The binder covers a stretch of β-sheet on the bacterial protein Rep, taking in an edge strand, a largely hydrophobic face and the neighboring helices and loops. All structures and outcomes here are computed, with binding judged from modelled interfaces rather than measured.

Rep's sequence: MKNSYQSQKVIEEVFKEKPNSRWLFLTLSIRNAIGGDTLEQNLTHLTESFRRLFKYKKISKNLIGFMHSTEVTVNKNDGSYNQHMHVLLCVENAYFRKKKYITQTELVDLWQQALKVNYRPVVNIKAIKPKRR

The starting 87-residue minibinder: QKDEETFFDMPIQFFNKEAGVDVTLEPGEPVSDSELRAFARFLMGLLRRESDPEVRSFLKRKLREVKNFSFEDVEEFFEEYSRLLSQ

The predicted pose of the binder on its target:
Amino acid sequence: MKNSYQSQKVIEEVFKEKPNSRWLFLTLSIRNAIGGDTLEQNLTHLTESFRRLFKYKKISKNLIGFMHSTEVTVNKNDGSYNQHMHVLLCVENAYFRKKKYITQTELVDLWQQALKVNYRPVVNIKAIKPKRR
Amino acid sequence: QKDEETFFDMPIQFFNKEAGVDVTLEPGEPVSDSELRAFARFLMGLLRRESDPEVRSFLKRKLREVKNFSFEDVEEFFEEYSRLLSQ
């Protein structure tokens, strides 16, 4: 009895890591570019706007880290360029507690503000569910 | 109907405040030894916070390989890691 209880406590301590983080998938878009000059301007603008987005306290407060890559594809119907930044975002678990959670609508508003545009941009955010028992 | 074809590669940034990493890799350029060491620190930062054995095993494997990574290997890591996390 006593050895089993102590062994269980040791197992709990071994598995007690710093797992107080969650992952988010974020897709940030900017209006399609027509022509290569606009594409280059939009890609620079996208990167600058991403930097502005992560200066907002609602986002930076619980930010641990991120990795991002930008994808450019060609619309086969009109030849315009689709530009999407894909972000894998790691935040502290407190992000989902204490009403610090950012909603889809709030993120769209912040992204529009960071882009400095008058149209409503496309944003997608998805929280990754923990794979635990 | 989807315009799914990637037109060209774009820079990749990886950041982790706990690991002290903030690096941007440019496509078409060799990844320097210092950039690979920074990516290794980034991977270790991810591993430090990960409890899922499958994800930890994936990260440990990538750490063993990282010294030989090209830009394309970092791109592939991003895609593979994203898929693994989404399962």

Each round mutates the incumbent, the best binder so far.

Round 1 changes E to A at position 4, N to I at 16 and L to Y at 85, and predicted binding is weaker. In the binder's third helix, L85 rests against Rep's W23, L88 and I128. Tyrosine keeps only I128, suggesting that its ring fits poorly.

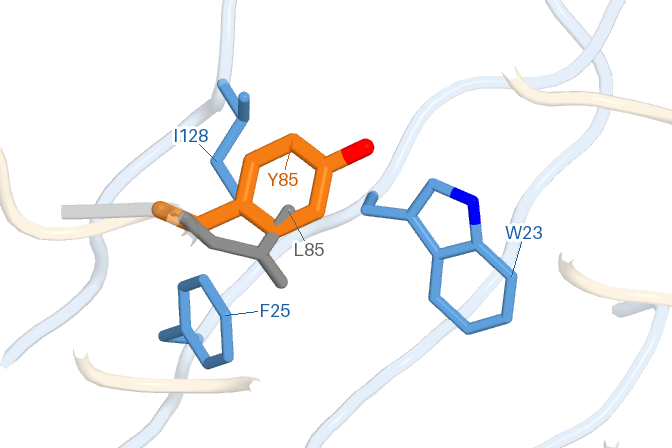
L to Y at 85 by Rep's W23, F25 and I128, overlaid with the old side chain gray, the new orange and the target blue. Dashes in these pictures mark polar contacts in a single prediction; a bond that most other predictions lack is treated as absent in the text.

Round 2, with E to R at position 18, F to Y at 39 and S to N at 51, is far inferior by the score. Originally, binder E18 meets Rep's I64, and binder F39 meets Rep's M67. The variant cannot be placed reliably, leaving the cause open.

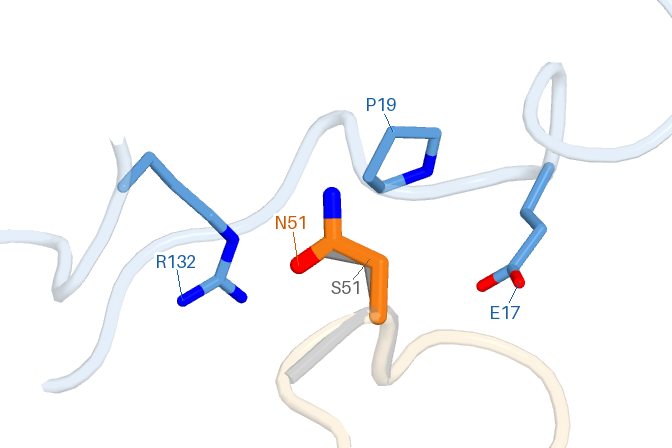
S to N at 51, superimposed on the earlier pose near Rep's E17, P19 and R132.

In round 3, R to I at position 56, L to V at 84 and L to K at 85 are computed to be unfavorable. Only position 85 steadily touches the target. Lysine keeps Rep's W23 and I128 but loses L88, and its charge probably suits this oily patch poorly.

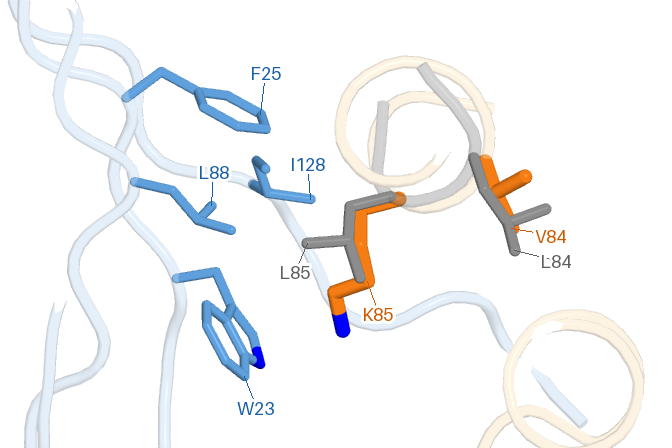
L to K at 85 and L to V at 84, with Rep's W23, F25, L88 and I128.

Round 4 brings F to L at position 8, F to M at 14 and Q to V at 87, and is predicted to bind much worse. The smaller loop residue at 8 leaves Rep's L39 and only grazes V72. Rep's M67 still meets binder position 14 but loses binder F39, so thinner packing at either site may contribute.

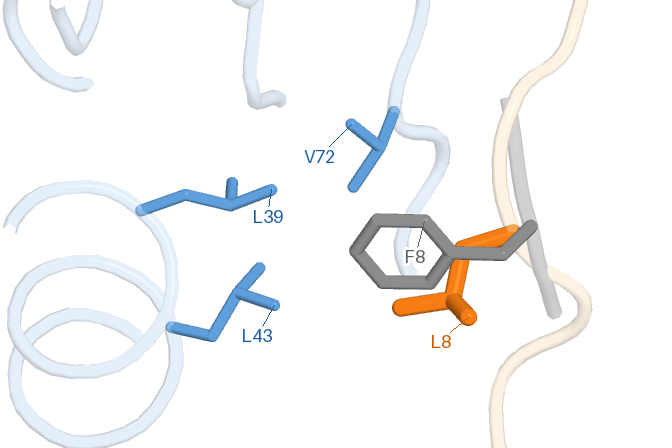
F to L at 8 beside Rep's L39, L43 and V72.

Round 5 tries P to D at position 11, F to E at 14 and F to Y at 77. Predicted binding is far weaker, and no dependable pose emerges. Both phenylalanines cover Rep's M67 in the incumbent, where burying a charge or hydroxyl would plausibly be costly.

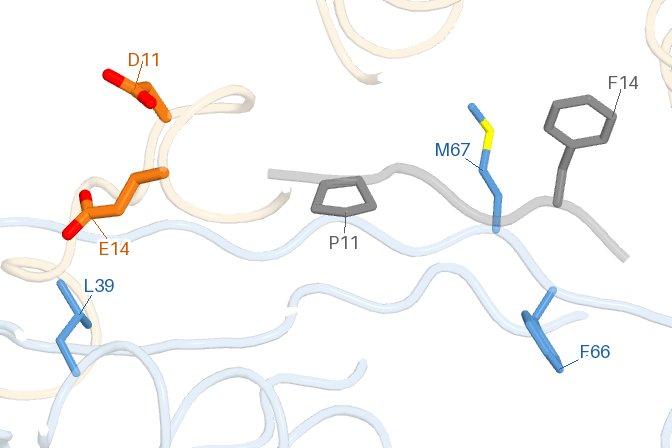
F to E at 14 and P to D at 11, on the earlier pose with Rep's L39, F66 and M67.

With F to Y at position 42, E to D at 50 and R to P at 56, round 6 is computed to be strongly unfavorable. Its placement is uncertain. The hydroxyl might disturb packing against Rep's M67, or proline might distort the binder's second helix.

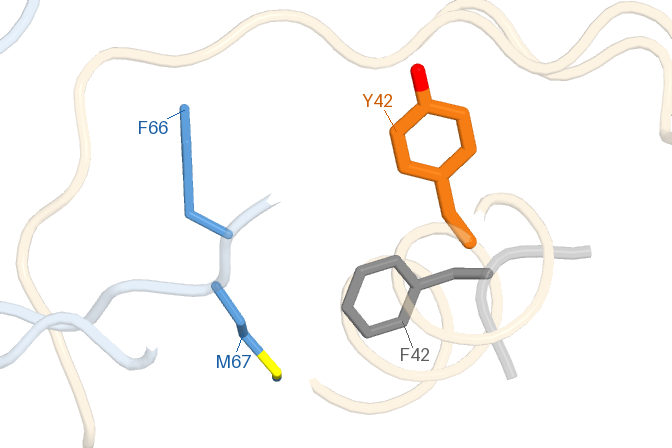
F to Y at 42, on the earlier pose with Rep's F66 and M67.

Round 7 changes E to S at position 5, Q to H at 13 and S to L at 86, and predicted binding is much stronger. In the binder's strand, histidine preserves glutamine's packing and its hydrogen bonds to Rep's H68. Leucine at 86 spans Rep's F25 and I128, where serine reaches only F25, and binder P11 gains a hydrogen bond to Rep's S69. The extra hydrophobic cover may help, though no mutation is tested alone. All three carry forward.

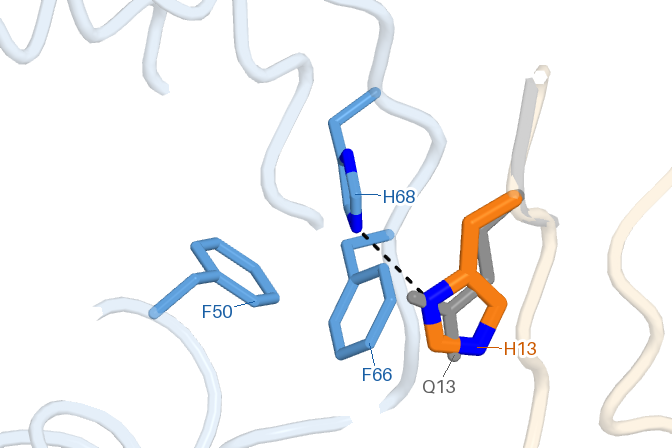
Q to H at 13 with Rep's F50, F66 and H68.

Round 8, with D to F at position 3, E to M at 18 and E to F at 50, is predicted to bind far worse. The new ring at 50 settles against Rep's W23, but binder F15 and K17 lose interactions with Rep's L63, and the bond to Rep's S69 disappears. Losses along the strand apparently outweigh the gains.

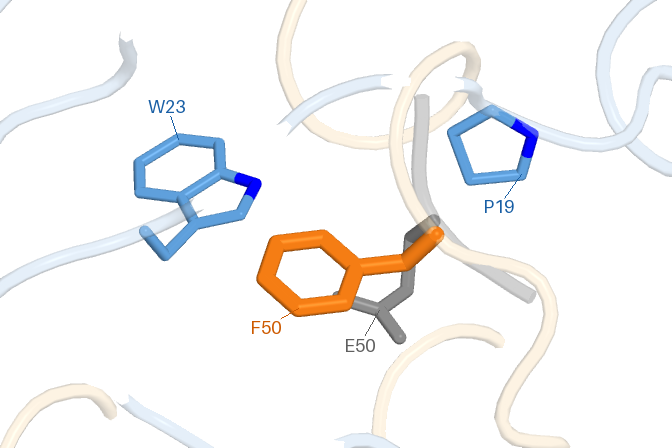
E to F at 50, overlaid near Rep's P19 and W23.

In round 9, K to Y at position 17, R to H at 49 and E to P at 54 make a design far inferior by the score. The incumbent's K17 and R49 both lie against Rep's I64. Rings may substitute badly for these flexible chains, but there is no trustworthy pose to check.

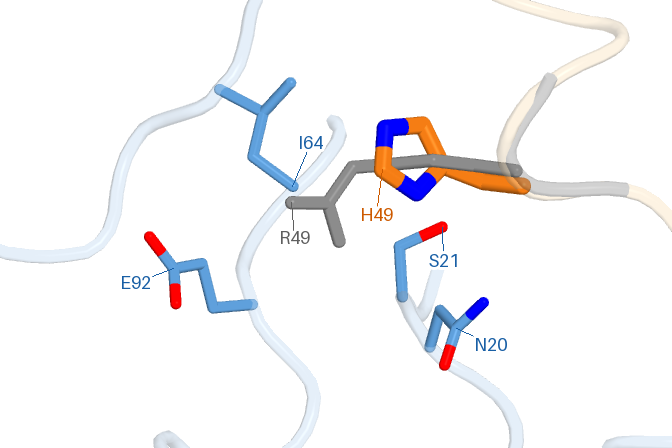
R to H at 49, on the earlier pose with Rep's N20, S21, I64 and E92.

Round 10 introduces F to I at position 39, F to Y at 42 and V to F at 74. Predicted binding is much weaker. Tyrosine trades packing on Rep's F66 and M67 for a hydrogen bond to the F66 backbone. Binder positions 12 and 39 also release that methionine, whose lost cover is a likely cause.

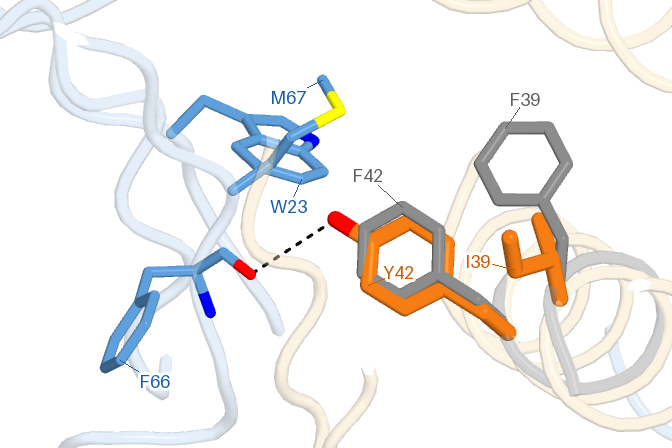
F to Y at 42 and F to I at 39, overlaid with Rep's W23, F66 and M67.

In round 11, T to L at position 6, K to I at 17 and L to I at 86 are computed to be unfavorable. The binder's opening loop gains backbone bonds to Rep's V72 and V74. However, position 17 loses Rep's L63, and isoleucine at 86 withdraws from Rep's F25 and I128, perhaps because it branches closer to the backbone.

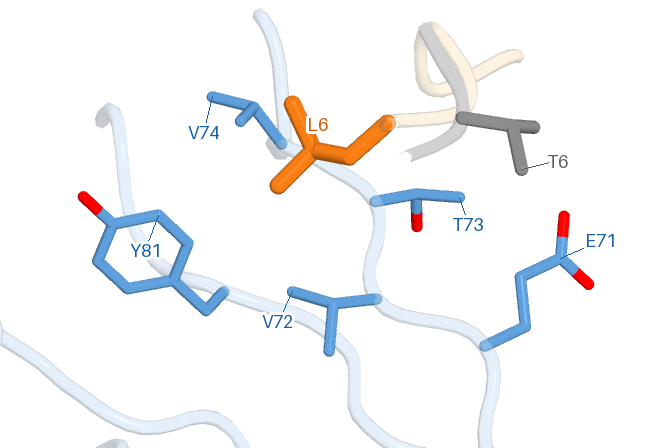
T to L at 6 along Rep's E71 through V74 and Y81.

Round 12 changes D to Y at position 3, N to Q at 16 and K to F at 17, and is predicted to bind much worse. Phenylalanine retains the backbone bond to Rep's I64 but loses lysine's packing there and its contacts with Rep's L63. These losses may not explain so large a drop.

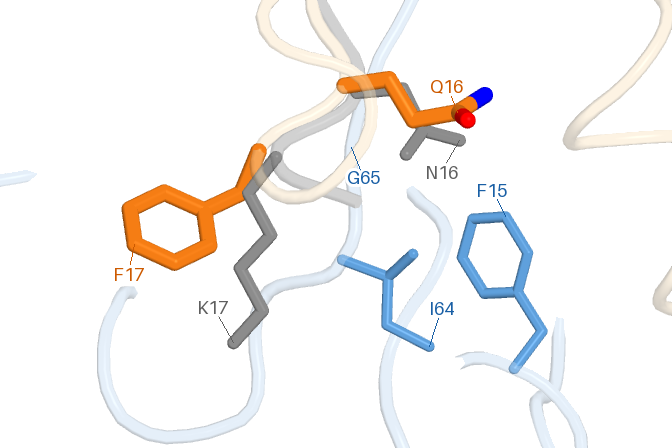
K to F at 17 and N to Q at 16, overlaid with Rep's F15, I64 and G65.

Round 13, with T to S at position 6, F to V at 7 and F to W at 15, is superior by the score. Serine hydrogen-bonds to the backbone of Rep's V72, and valine maintains the backbone pairing there. The broader tryptophan adds Rep's I64 to its contacts with L63, G65 and F66. Either gain could help, and this becomes the incumbent.

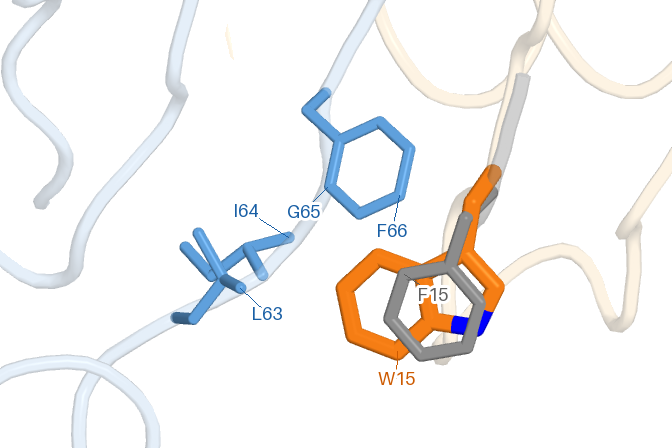
F to W at 15 against Rep's L63 through F66.

Round 14 tries H to R at position 13, E to K at 18 and L to I at 85, and predicted binding weakens. Arginine keeps the backbone pairing with Rep's H68 but drops the additional hydrogen bond, while lysine leaves Rep's I64. Like both earlier replacements at 85, isoleucine misses Rep's L88, suggesting that leucine's shape matters.

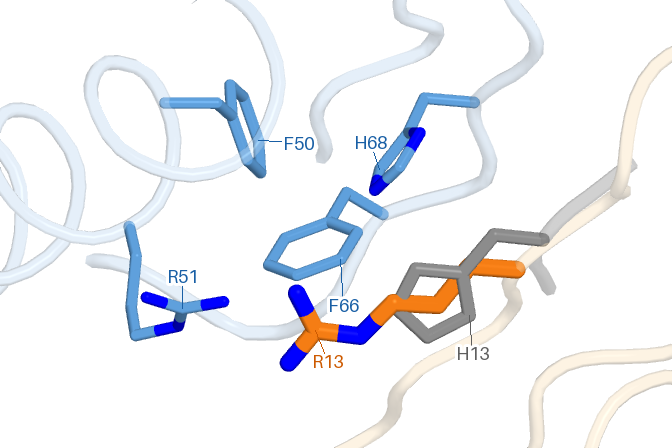
H to R at 13 with Rep's F50, R51, F66 and H68.

In round 15, V to F at position 7, F to Y at 8 and F to L at 39 are computed to be highly unfavorable. Position 7 loses its backbone bond to Rep's V72, and positions 12 and 39 lose Rep's M67. Phenylalanine at 7 makes that bond in earlier designs, so the combination is probably responsible.

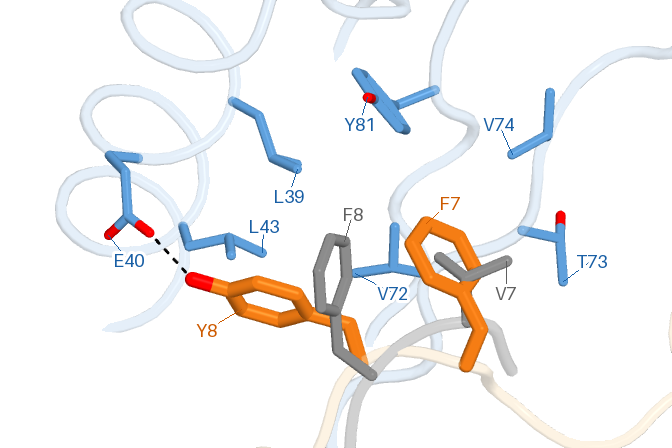
V to F at 7 and F to Y at 8 near Rep's L39, V72 and T73.

Round 16 brings D to I at position 3, F to R at 8 and Y to F at 81, and is predicted to bind better. Arginine gives up Rep's L39 but forms a salt bridge with Rep's E40, while lying against L43 and V72, a plausible match for a partly charged, partly oily site. Position 81 keeps Rep's W23 and L88. Elsewhere, binder L46, R49 and E50 gain contacts with Rep's C90, S21 and W23, respectively, while binder K17 and E18 shed some. All three mutations are kept.

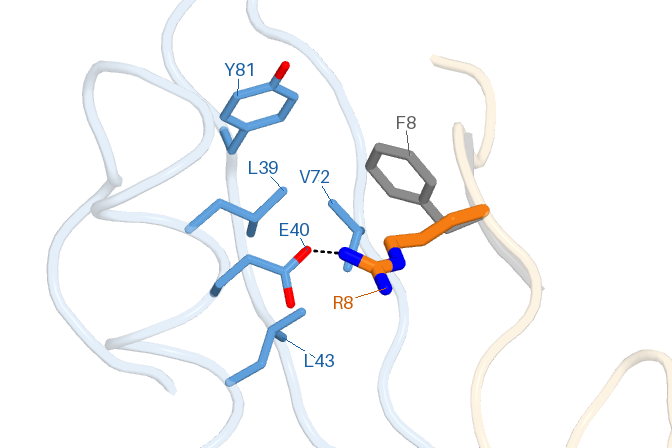
F to R at 8 among Rep's L39, E40, L43, V72 and Y81.

Round 17 changes Q to S at position 1, R to L at 48 and R to K at 49. Predicted binding is essentially unchanged, and the incumbent stays. Lysine reproduces arginine's contacts with Rep's S21 and I64 and its salt bridge to E92, so either long, positive side chain seems to serve.

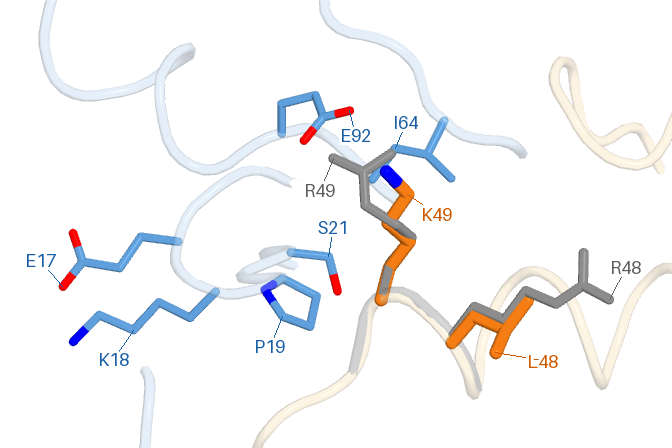
R to K at 49 and R to L at 48 near Rep's E17, S21, I64 and E92.

The best design combines rounds 7, 13 and 16, and its confidently modelled interface is predicted to bind far better than the starting one: QKIESSVRDMPIHFWNKEAGVDVTLEPGEPVSDSELRAFARFLMGLLRRESDPEVRSFLKRKLREVKNFSFEDVEEFFEEFSRLLLQ

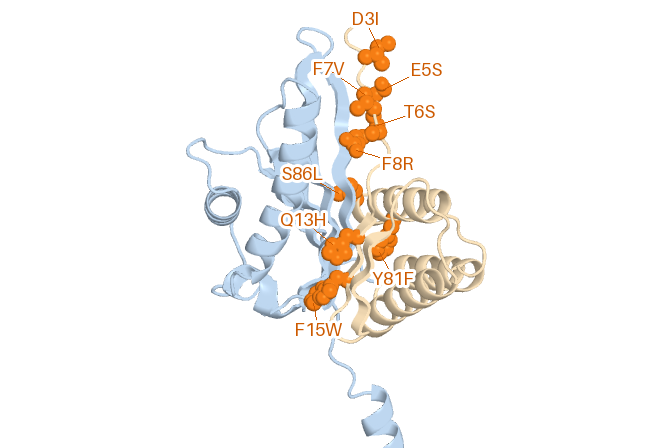
The final complex, with Rep pale blue, the binder pale orange and mutated side chains as orange spheres.

The predictions favor a binder whose backbone at positions 7, 13, 15 and 17 pairs with Rep's V72, H68, F66 and I64. Side-chain preferences are inferences, since mutations always come in groups. Along that edge, they point to arginine at 8 facing Rep's E40, a hydrogen-bonding residue such as histidine at 13, a large aromatic at 15 and lysine at 17. Rep's M67 is best enclosed by binder I12 and phenylalanines at 14, 39, 42, 77 and 78. An aromatic at 81 and leucines at 85 and 86 suit Rep's W23, F25, L88 and I128, while arginine or lysine at 49 complements Rep's E92. The predictions disfavor polar or smaller residues around Rep's M67, replacing those leucines, and adding peripheral contacts at the expense of the central ones.